Side-chain changes in a nanobody against an AraC-type domain

The target was an AraC-type arabinose-binding/dimerisation domain-containing protein from Acidobacteriota.

Target sequence: MRSAAQSPFKVTHGAWGGLRPTELGERIQLRHLRGGASQACWLTMGAGSKVSTPGVAAECIVTVIEGRLTCLVLGNELQLLPTHHALIPPHVPFLLRAAGRTSATVLLHCSSTLPEWPELQAE

Starting nanobody, numbered sequentially along the chain: EVQLVESGGGLVQAGESLRLSCAASGSTSRIFLMGWYRQPPGKQREGVAAITSRGYTFYAESVKGRFAISKANAKNTVYLQMNSLRPEDTAVYYCKVLTTSDEYWGQGTQVTVSS

Structure prediction before any mutation:
């Protein structure tokens, strides 16, 4: 006697633009994709805008999709261009700034089973 | 703005201890991290130790077991206890703070360790 089993073939897909944005302060939109074991945030940051976090309980990967990003982390000031990345250790705070006169698009990814992500604050 | 004041530097013999302190004032409500960085003579600035608002600590490998960072949250003050000092620890030590909006650096305090 066996009851129903869950299907292993379900795949979620789509375009980032199809996800509902959340406004994070003025001129910042975030789109959040949350799975069972990982999470990602697509950030659209207006020129000069800032986003920060006190850190998460997992490694965090910051990837620049478009624009120029300044990342302040552990006393480093990183200048990141499209395709550049930063791998940030667990619990480390960081601040992202859309540098220069243009907007920036940033993908934040974290592998976490904990509900702490994202604690993003706009300035 | 955040203002940082370091103190506690000085001249000591190898094997002795010093305690650095850094008090933050001004717009301090959004501090995420306080830490210590040092610049040895003729070298680039390097990280020494940091503590987050949630209490996580980070240390350079060269100071693990000898240095301890701590904070007094009510005073927005971070301390660096430096034990078993060596001549290679000679440097200007800078306090740094990361807030939700920017980072801020202190003026630095000299630590000199003679053999």
């Amino acid at each position: 006697m066996r009851s129903a089993a869950q299907s292993p073939f379900k795949v979620t897909h789509g375009a980032w633009g199809g996800l509902r944005p959340t406004e994070l302060g003025e001129r910042i939109q975030l789109r959040h994709l949350r799975g069972g074991a990982s999470q990602a945030c697509w950030l659209t940051m207006g020129a000069g805008s800032k986003v920060s976090t006190p850190g998460v309980a997992a490694e965090c990967i910051v990837t620049v999709i478009e624009g120029r990003l300044t990342c302040l982390v552990l006393g480093n000031e990183l200048q990141l261009l499209p395709t550049h990345h930063a791998l940030i250790p667990p619990h480390v705070p960081f601040l992202l700034r859309a540098a220069g006169r243009t907007s920036a698009t940033v993908l934040l990814h974290c592998s976490s089973t904990l509900p702490e992500w994202p604690e993003l604050q706009a300035e | 703005e955040v203002q940082l004041v370091e103190s506690g530097g000085g001249l000591v013999q190898a094997g002795e201890s010093l305690r650095l302190s850094c008090a933050a004032s001004g717009s301090t409500s959004r501090i995420f991290l306080m830490g210590w960085y040092r610049q040895p003579p003729g070298k680039q600035r390097e990280g020494v130790a940091a503590i987050t608002s949630r209490g996580y600590t980070f240390y350079a490998e060269s100071v693990k077991g000898r240095f301890a960072i701590s904070k007094a949250n009510a005073k927005n003050t971070v301390y660096l206890q430096m034990n078993s000092l060596r001549p290679e620890d000679t440097a200007v030590y800078y306090c740094k703070v990361l807030t939700t909006s920017d980072e801020y650096w202190g003026q630095g305090t000299q630590v000199t360790v003679s053999s």

Every structure and outcome here came from computational prediction, and none was measured.

The first variant put tyrosine in place of Leu33 in the nanobody's CDR1 and threonine in place of Phe58 in CDR2. The old residues lay against target Pro93 and Val92, respectively. With these changes, recognition of the target was predicted to deteriorate sharply. No reliable pose emerged to show which was responsible, and the starting design remained the incumbent.

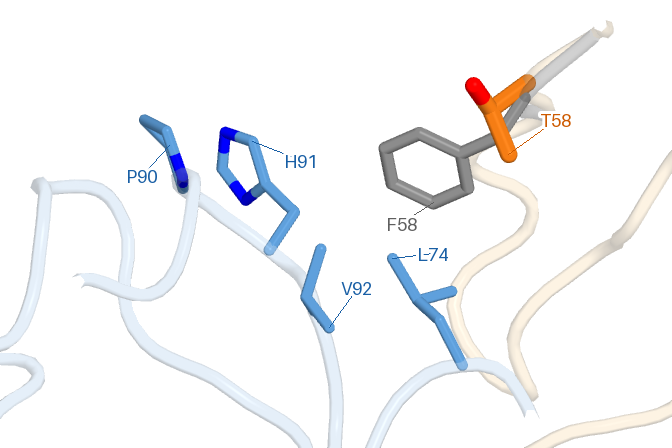
Threonine (orange) in place of Phe58 (gray), overlaid on the incumbent's pose beside target Leu74, Pro90, His91 and Val92 (blue). Throughout, dashed lines are the polar contacts of just the one model drawn; some don't hold up in repeat predictions, and the text doesn't count them.

Next came serine in place of Thr52 in CDR2 and methionine in place of Glu103 in CDR3. The threonine touched target Pro93, while the glutamate sat near target Glu77. When both were introduced, the predicted complex was much tighter, and this variant became the incumbent. The serine kept the proline contact, the methionine settled against target Leu72 and Gly75, and binder Leu33 and Phe58 reached target Leu74. Exchanging charge repulsion for nonpolar packing probably helped, although the two changes were not separated.

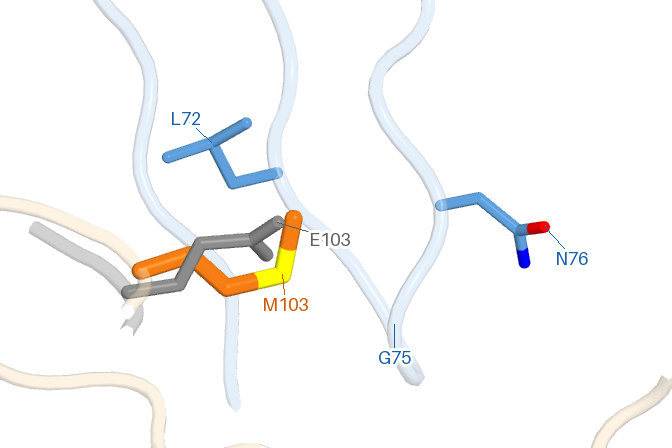
Methionine in place of Glu103, with target Leu72, Gly75 and Asn76.

Methionine in place of Leu33 was then combined with asparagine in place of Thr100 in CDR3. The leucine rested on target Leu74 and Pro93; the threonine now only grazed target Ser52, Leu95, Gln121 and Glu123. The pair was a predicted gain for binding and was carried forward. Met33 kept the same partners, while Asn100 hydrogen-bonded to target Glu123 and, through its backbone, to target Ser52. Those bonds offered one explanation, but the methionine may also have contributed.

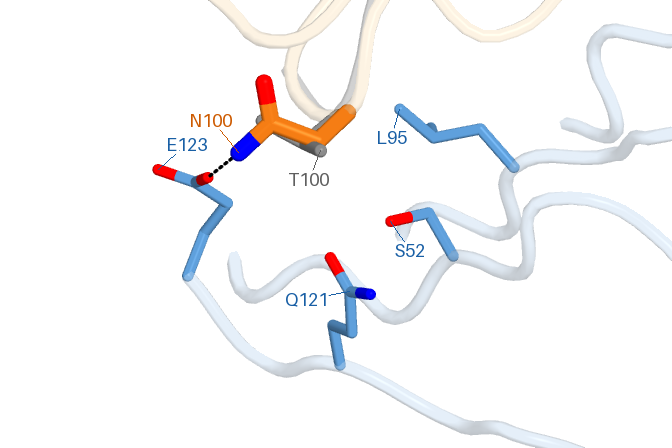
Asparagine in place of Thr100, with target Ser52, Leu95, Gln121 and Glu123.

Another variant had lysine in place of Arg30, a CDR1 residue hydrogen-bonded to target Gln121, and glutamate in place of Met103, which covered target Leu72 and Gly75. Relative to the incumbent, it seemed to disfavor complex formation in the prediction and was dropped. Lys30 scarcely reached the glutamine, and Glu103 still touched the leucine but again faced target Glu77. Either the lost hydrogen bond or the restored repulsion could have been responsible.

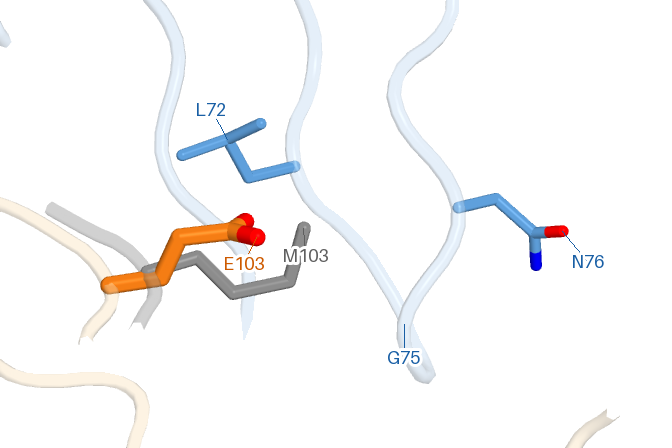
Glutamate in place of Met103, with target Leu72, Gly75 and Asn76.

Glutamate in place of Met103 was also paired with alanine in place of Met33, altering the residues on target Leu72 and Gly75 and on target Leu74 and Pro93, respectively. When this was modeled, the complex was strongly destabilized, and the incumbent stood. Ala33 reached only the proline, Glu103 lay near target Glu77, and binder Lys96 lost a hydrogen bond to the backbone of target Gly75. In this background, thinner packing may have compounded the repulsion.

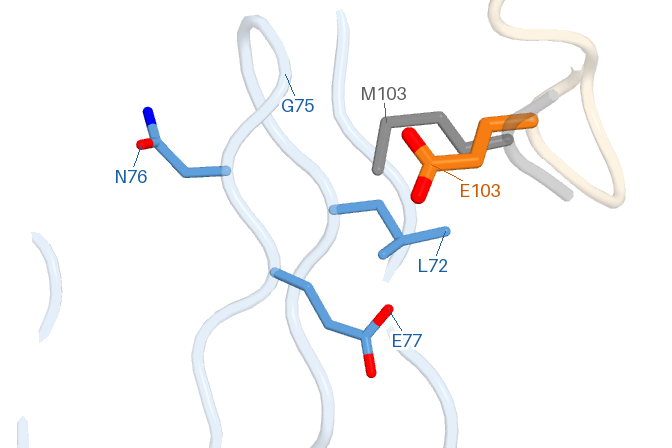
Glutamate in place of Met103, with target Leu72, Gly75, Asn76 and Glu77.

In CDR2, tyrosine in place of Ser52 came with phenylalanine in place of Tyr56. The serine contacted target Pro93 and the old tyrosine target His91. With both changes made, recognition was expected to deteriorate severely, so neither was kept. The nanobody could not be placed with confidence. Crowding of the proline by a large ring was plausible, but only a guess.

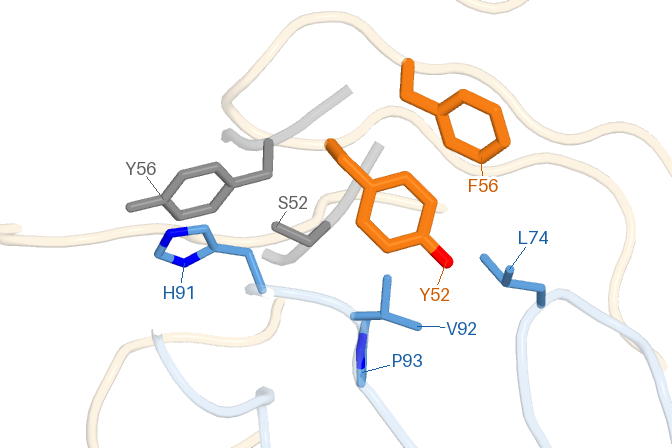
Tyrosine in place of binder Ser52 and phenylalanine in place of Tyr56, with target Leu74, His91, Val92 and Pro93.

The following variant carried lysine in place of Met33, which lay on target Leu74 and Pro93, and leucine in place of Tyr56, the partner of target His91. Once they were introduced, the computed complex was far weaker, and both were discarded. There was no dependable pose to inspect. A charge against nonpolar side chains could have been costly, as could removing the ring beside the histidine.

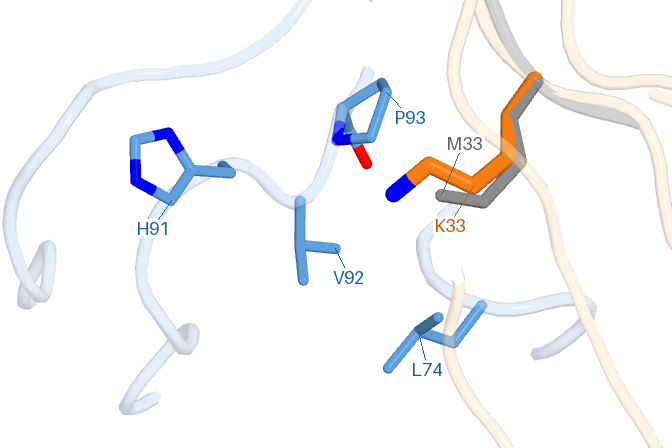
Lysine in place of Met33, overlaid on the incumbent's pose beside target Leu74, His91, Val92 and Pro93.

Aspartate in place of Tyr56 and leucine in place of Phe58 altered two CDR2 residues that touched target His91, the phenylalanine also meeting Val92. Together they were a large predicted loss for binding and were not retained. The pose was again uncertain, though removing both rings may have left that target loop poorly covered.

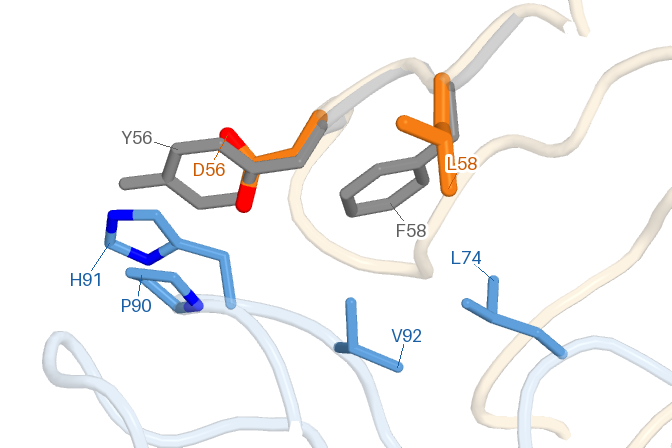
Leucine in place of Phe58 and aspartate in place of Tyr56, overlaid on the incumbent's pose beside target Leu74, Pro90, His91 and Val92.

In CDR3, isoleucine in place of Leu98 accompanied histidine in place of Ser101. The leucine nestled against target Leu72, Pro93 and Phe94, and the serine's backbone hydrogen-bonded to target Lys50. Compared with the incumbent, the modeled pair seemed to disfavor complex formation strongly and was set aside. His101 kept that bond and touched target Glu123, but Ile98 merely brushed target Leu74 and Gly75, and binder Asn100 lost its backbone bond to target Ser52. Isoleucine branches closer to the backbone, which may have prevented it from filling the leucine's site.

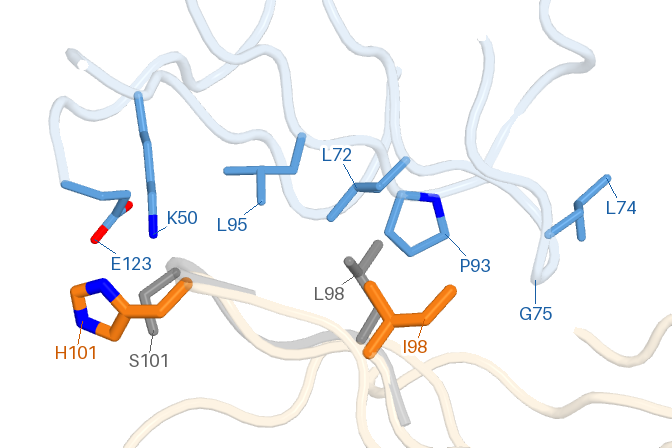
Isoleucine in place of Leu98 and histidine in place of Ser101, with target Lys50, Leu72, Leu74, Gly75, Pro93 and Glu123.

Lysine in place of Arg30 returned alongside threonine in place of Ser101. The old residues hydrogen-bonded to target Gln121 and Lys50, respectively. When these were modeled, the complex was essentially unaffected, and the incumbent stayed. Lys30 had no lasting contact, while Thr101 kept the backbone bond and touched target Glu123. The arginine's bond thus looked dispensable, pointing to binder Glu103 as the likelier problem in the earlier pairing.

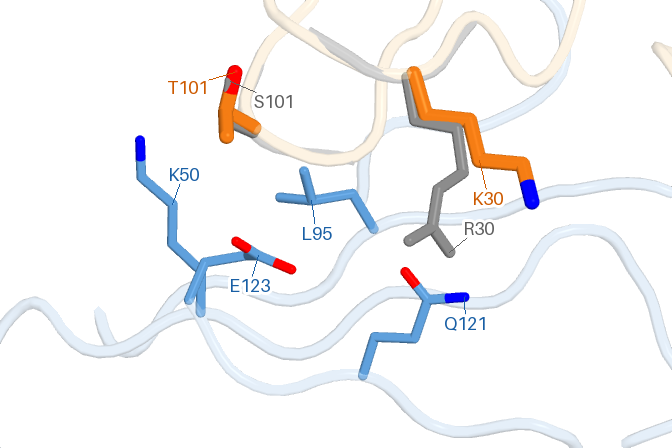
Threonine in place of Ser101 and lysine in place of Arg30, with target Lys50, Leu95, Gln121 and Glu123.

Tyrosine in place of Phe32 in CDR1 was tried with glutamate in place of Met103. The phenylalanine spanned target Ser52, Thr53, Pro54 and Pro93, and the methionine met target Leu72 and Gly75. With these changes, recognition was predicted to deteriorate, and the variant was dropped. Tyr32 preserved the ring's contacts and added a hydrogen bond to target Gln121, whereas Glu103 lost the packing and approached target Glu77. The acid was again the more probable cause.

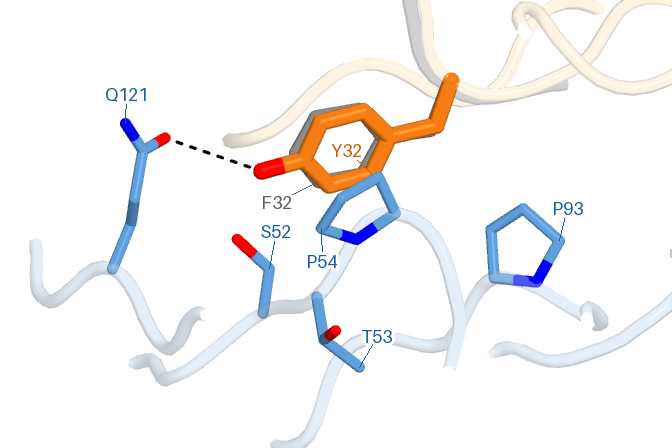
Tyrosine in place of Phe32, with target Ser52, Thr53, Pro54, Pro93 and Gln121.

Then came leucine in place of Arg30, which bonded to target Gln121, and isoleucine in place of Phe58, which lay against target His91 and Val92. When they were introduced, the predicted complex was hardly different, and neither was adopted. Leu30 only skimmed the glutamine, and Ile58 leaned on target Leu74 instead. Position 58 apparently did not require a ring if another nonpolar contact was available.

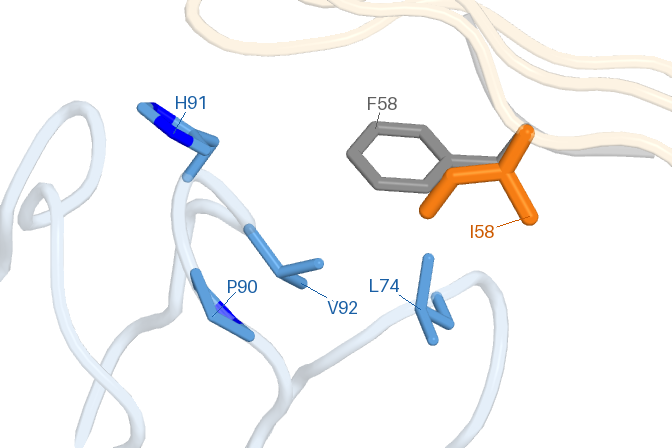
Isoleucine in place of Phe58, with target Leu74, Pro90, His91 and Val92.

Tryptophan in place of Phe32 was combined with tyrosine in place of Leu98. Both old residues touched target Pro93, the first extending across target Ser52 to Pro54 and the second to target Leu72 and Phe94. The combination was a heavy computed loss for binding and was rejected. No trustworthy pose resulted, but enlarging two side chains around one proline may have overfilled the interface.

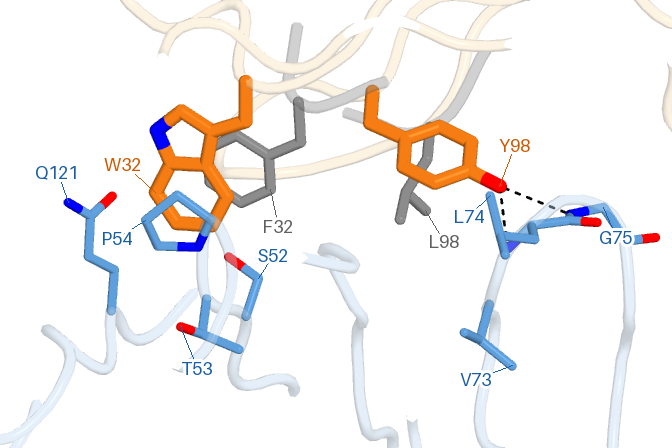
Tryptophan in place of Phe32 and tyrosine in place of Leu98, with target Ser52, Thr53, Pro54, Leu74, Gly75 and Gln121.

Tryptophan in place of Phe32, over the same target patch, next accompanied isoleucine in place of Asn100, which bonded to target Ser52 and Glu123. Relative to the incumbent, these seemed to leave predicted complex formation about the same and were not carried forward. Trp32 hydrogen-bonded to target Ser52 and covered Thr53, Pro54, Pro93 and Gln121, while Ile100 kept only the backbone bond to that serine. Since tryptophan could be accommodated, binder Tyr98 became the stronger suspect in the preceding variant.

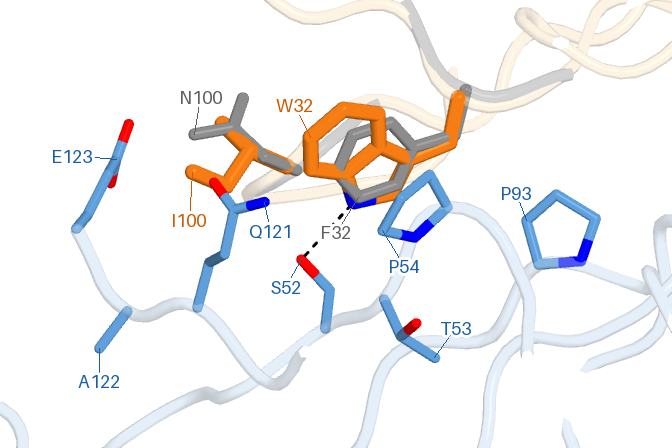
Tryptophan in place of Phe32 and isoleucine in place of Asn100, with target Ser52, Thr53, Pro54, Pro93, Gln121 and Glu123.

Back in CDR2, lysine in place of Arg54 came with phenylalanine in place of Tyr56. The arginine touched target Pro54, hydrogen-bonded to the Gly55 backbone and formed a salt bridge with Glu119; the tyrosine lay on target His91. When the pair was modeled, the complex was largely unaffected, leaving the incumbent in place. Lys54 retained only the proline contact, and Phe56 stayed on the histidine. The arginine's polar contacts and the tyrosine's hydroxyl therefore seemed expendable, which implicated binder Tyr52 in the earlier variant containing Phe56.

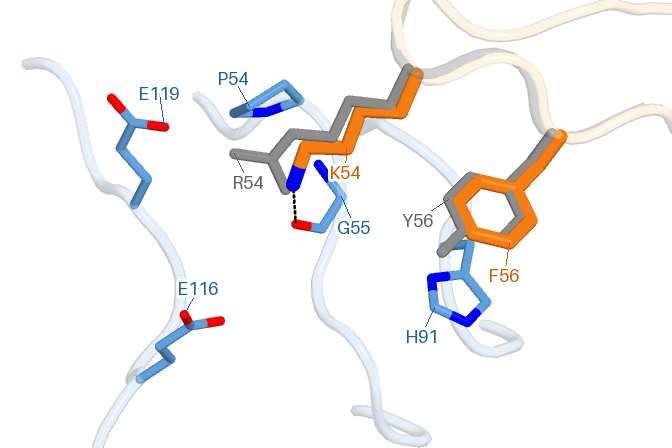
Lysine in place of Arg54 and phenylalanine in place of Tyr56, with target Pro54, Gly55, His91, Glu116 and Glu119.

Leucine in place of Phe32 was paired with glycine in place of Lys96 in CDR3. The ring covered target Ser52, Thr53, Pro54 and Pro93, and the lysine touched target Gly75 and bonded to its backbone. With both made, recognition was predicted to improve, and this variant became the incumbent. Leu32 contacted just the two prolines, Gly96 had no stable partner, and framework Trp105 came against target Gly75. Binder Tyr37 and Asn100 lost hydrogen bonds to target Leu74 and Ser52, respectively. Removing the lysine may have made room for the tryptophan, but the contacts did not clearly explain the gain.

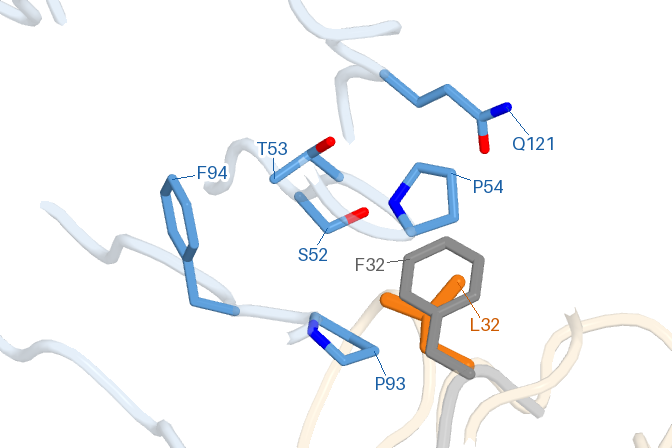
Leucine in place of Phe32, with target Ser52, Thr53, Pro54, Pro93, Phe94 and Gln121.

On that background, serine in place of Met33 accompanied isoleucine in place of Asn100. The methionine rested on target Leu74 and Pro93, while the asparagine now only grazed target Ser52, Leu95, Gln121 and Glu123. The changes were predicted to be roughly binding-neutral and were not kept. Ser33 held the proline contact, Ile100 remained peripheral, and binder Leu32 and Met103 parted from target Pro93 and Gly75, respectively. Why this reduced packing cost so little was unclear.

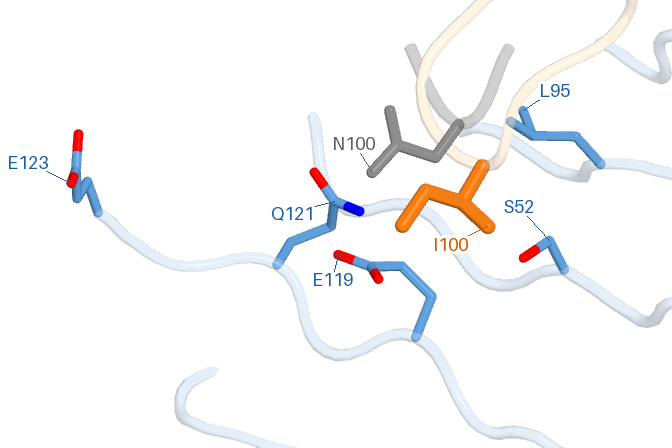
Isoleucine in place of Asn100, with target Ser52, Leu95, Glu119, Gln121 and Glu123.

Within CDR3, glycine in place of Thr99 came with proline in place of Ser101. The threonine lightly brushed target Leu95, and the serine's backbone bonded to target Lys50. Against the incumbent, the computed variant seemed to disfavor complex formation and was discarded. Gly99 remained marginal, Pro101 touched the lysine without bonding, and binder Met103 left target Gly75. Proline's lack of an amide hydrogen might explain the missing bond, though either change could have reshaped the loop.

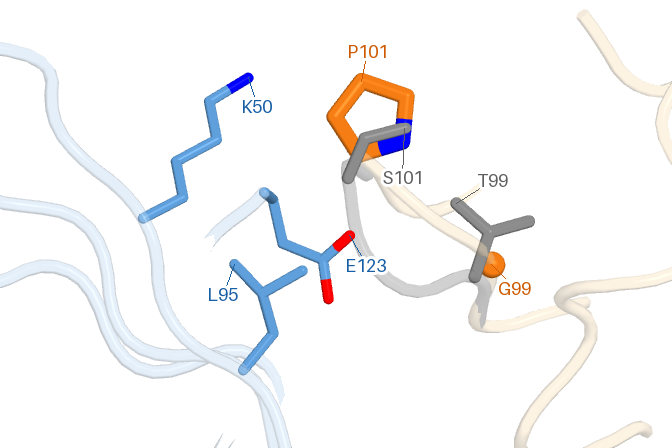
Proline in place of Ser101 and glycine in place of Thr99, with target Lys50, Leu95 and Glu123.

Tyrosine in place of Met33, which lay on target Leu74 and Pro93, was combined with tyrosine in place of Ser101, the backbone partner of target Lys50. When these were modeled, the complex was greatly destabilized, and the incumbent held. Tyr33 kept both contacts and added hydrogen bonds to the backbone of target Leu74 and Gly75. However, Tyr101 touched target Glu123 without the lysine bond, and binder Leu98 and Met103 came off target Pro93 and Gly75, respectively. The added bulk probably disturbed more than the new bonds repaid.

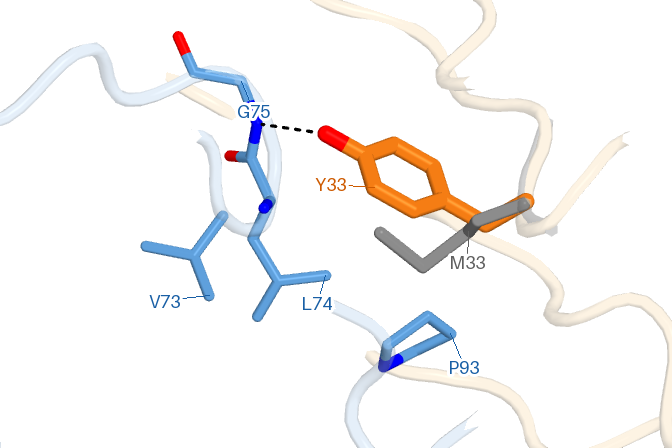
Tyrosine in place of Met33, with target Val73, Leu74, Gly75 and Pro93.

The best design overall thus carried Leu32, Met33, Ser52, Gly96, Asn100 and Met103. Its interface was modeled with confidence, and it was predicted to bind far better than the starting nanobody.

Final sequence: EVQLVESGGGLVQAGESLRLSCAASGSTSRILMMGWYRQPPGKQREGVAAISSRGYTFYAESVKGRFAISKANAKNTVYLQMNSLRPEDTAVYYCGVLTNSDMYWGQGTQVTVSS

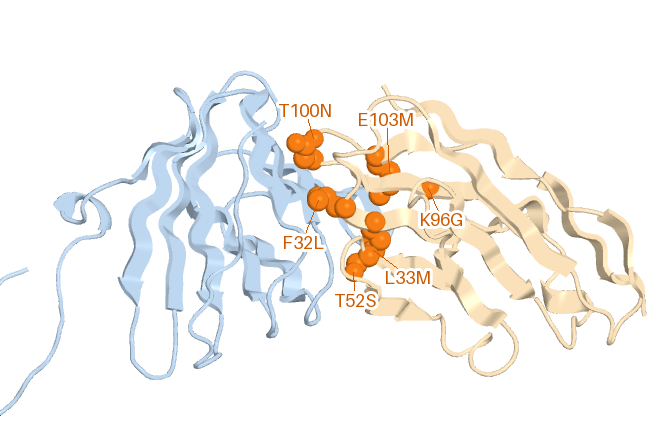
The whole final complex, with the target pale blue, the binder pale orange and side chains that differ from the start as orange spheres.

The predictions favored a closely fitted, mostly nonpolar surface over target Leu72, Leu74, Gly75 and His91 to Phe94. At its center they preferred leucine at binder position 98, with methionine at 103 and framework Tyr37 and Trp105 around target Gly75. Target Pro93 was best served by leucine at binder 32 (tested only together with glycine at 96), methionine at 33 and a small residue at 52, although serine at 33 was tolerated in the final background. The favored designs also had an aromatic ring at binder 56 against target His91, a hydrophobic residue at 58, and a residue at 101, such as serine or threonine, that preserved the backbone bond to target Lys50. Side-chain hydrogen bonds and salt bridges from binder positions 30, 54 and 100 appeared to matter less.

The most consistent thing to avoid was glutamate at binder 103, beside target Glu77. More tentatively, since changes always came in pairs, the predictions also argued against tyrosine at binder 33, 52 or 98, lysine at 33, isoleucine at 98, proline or a bulky ring at 101, and loss of the ring at 56.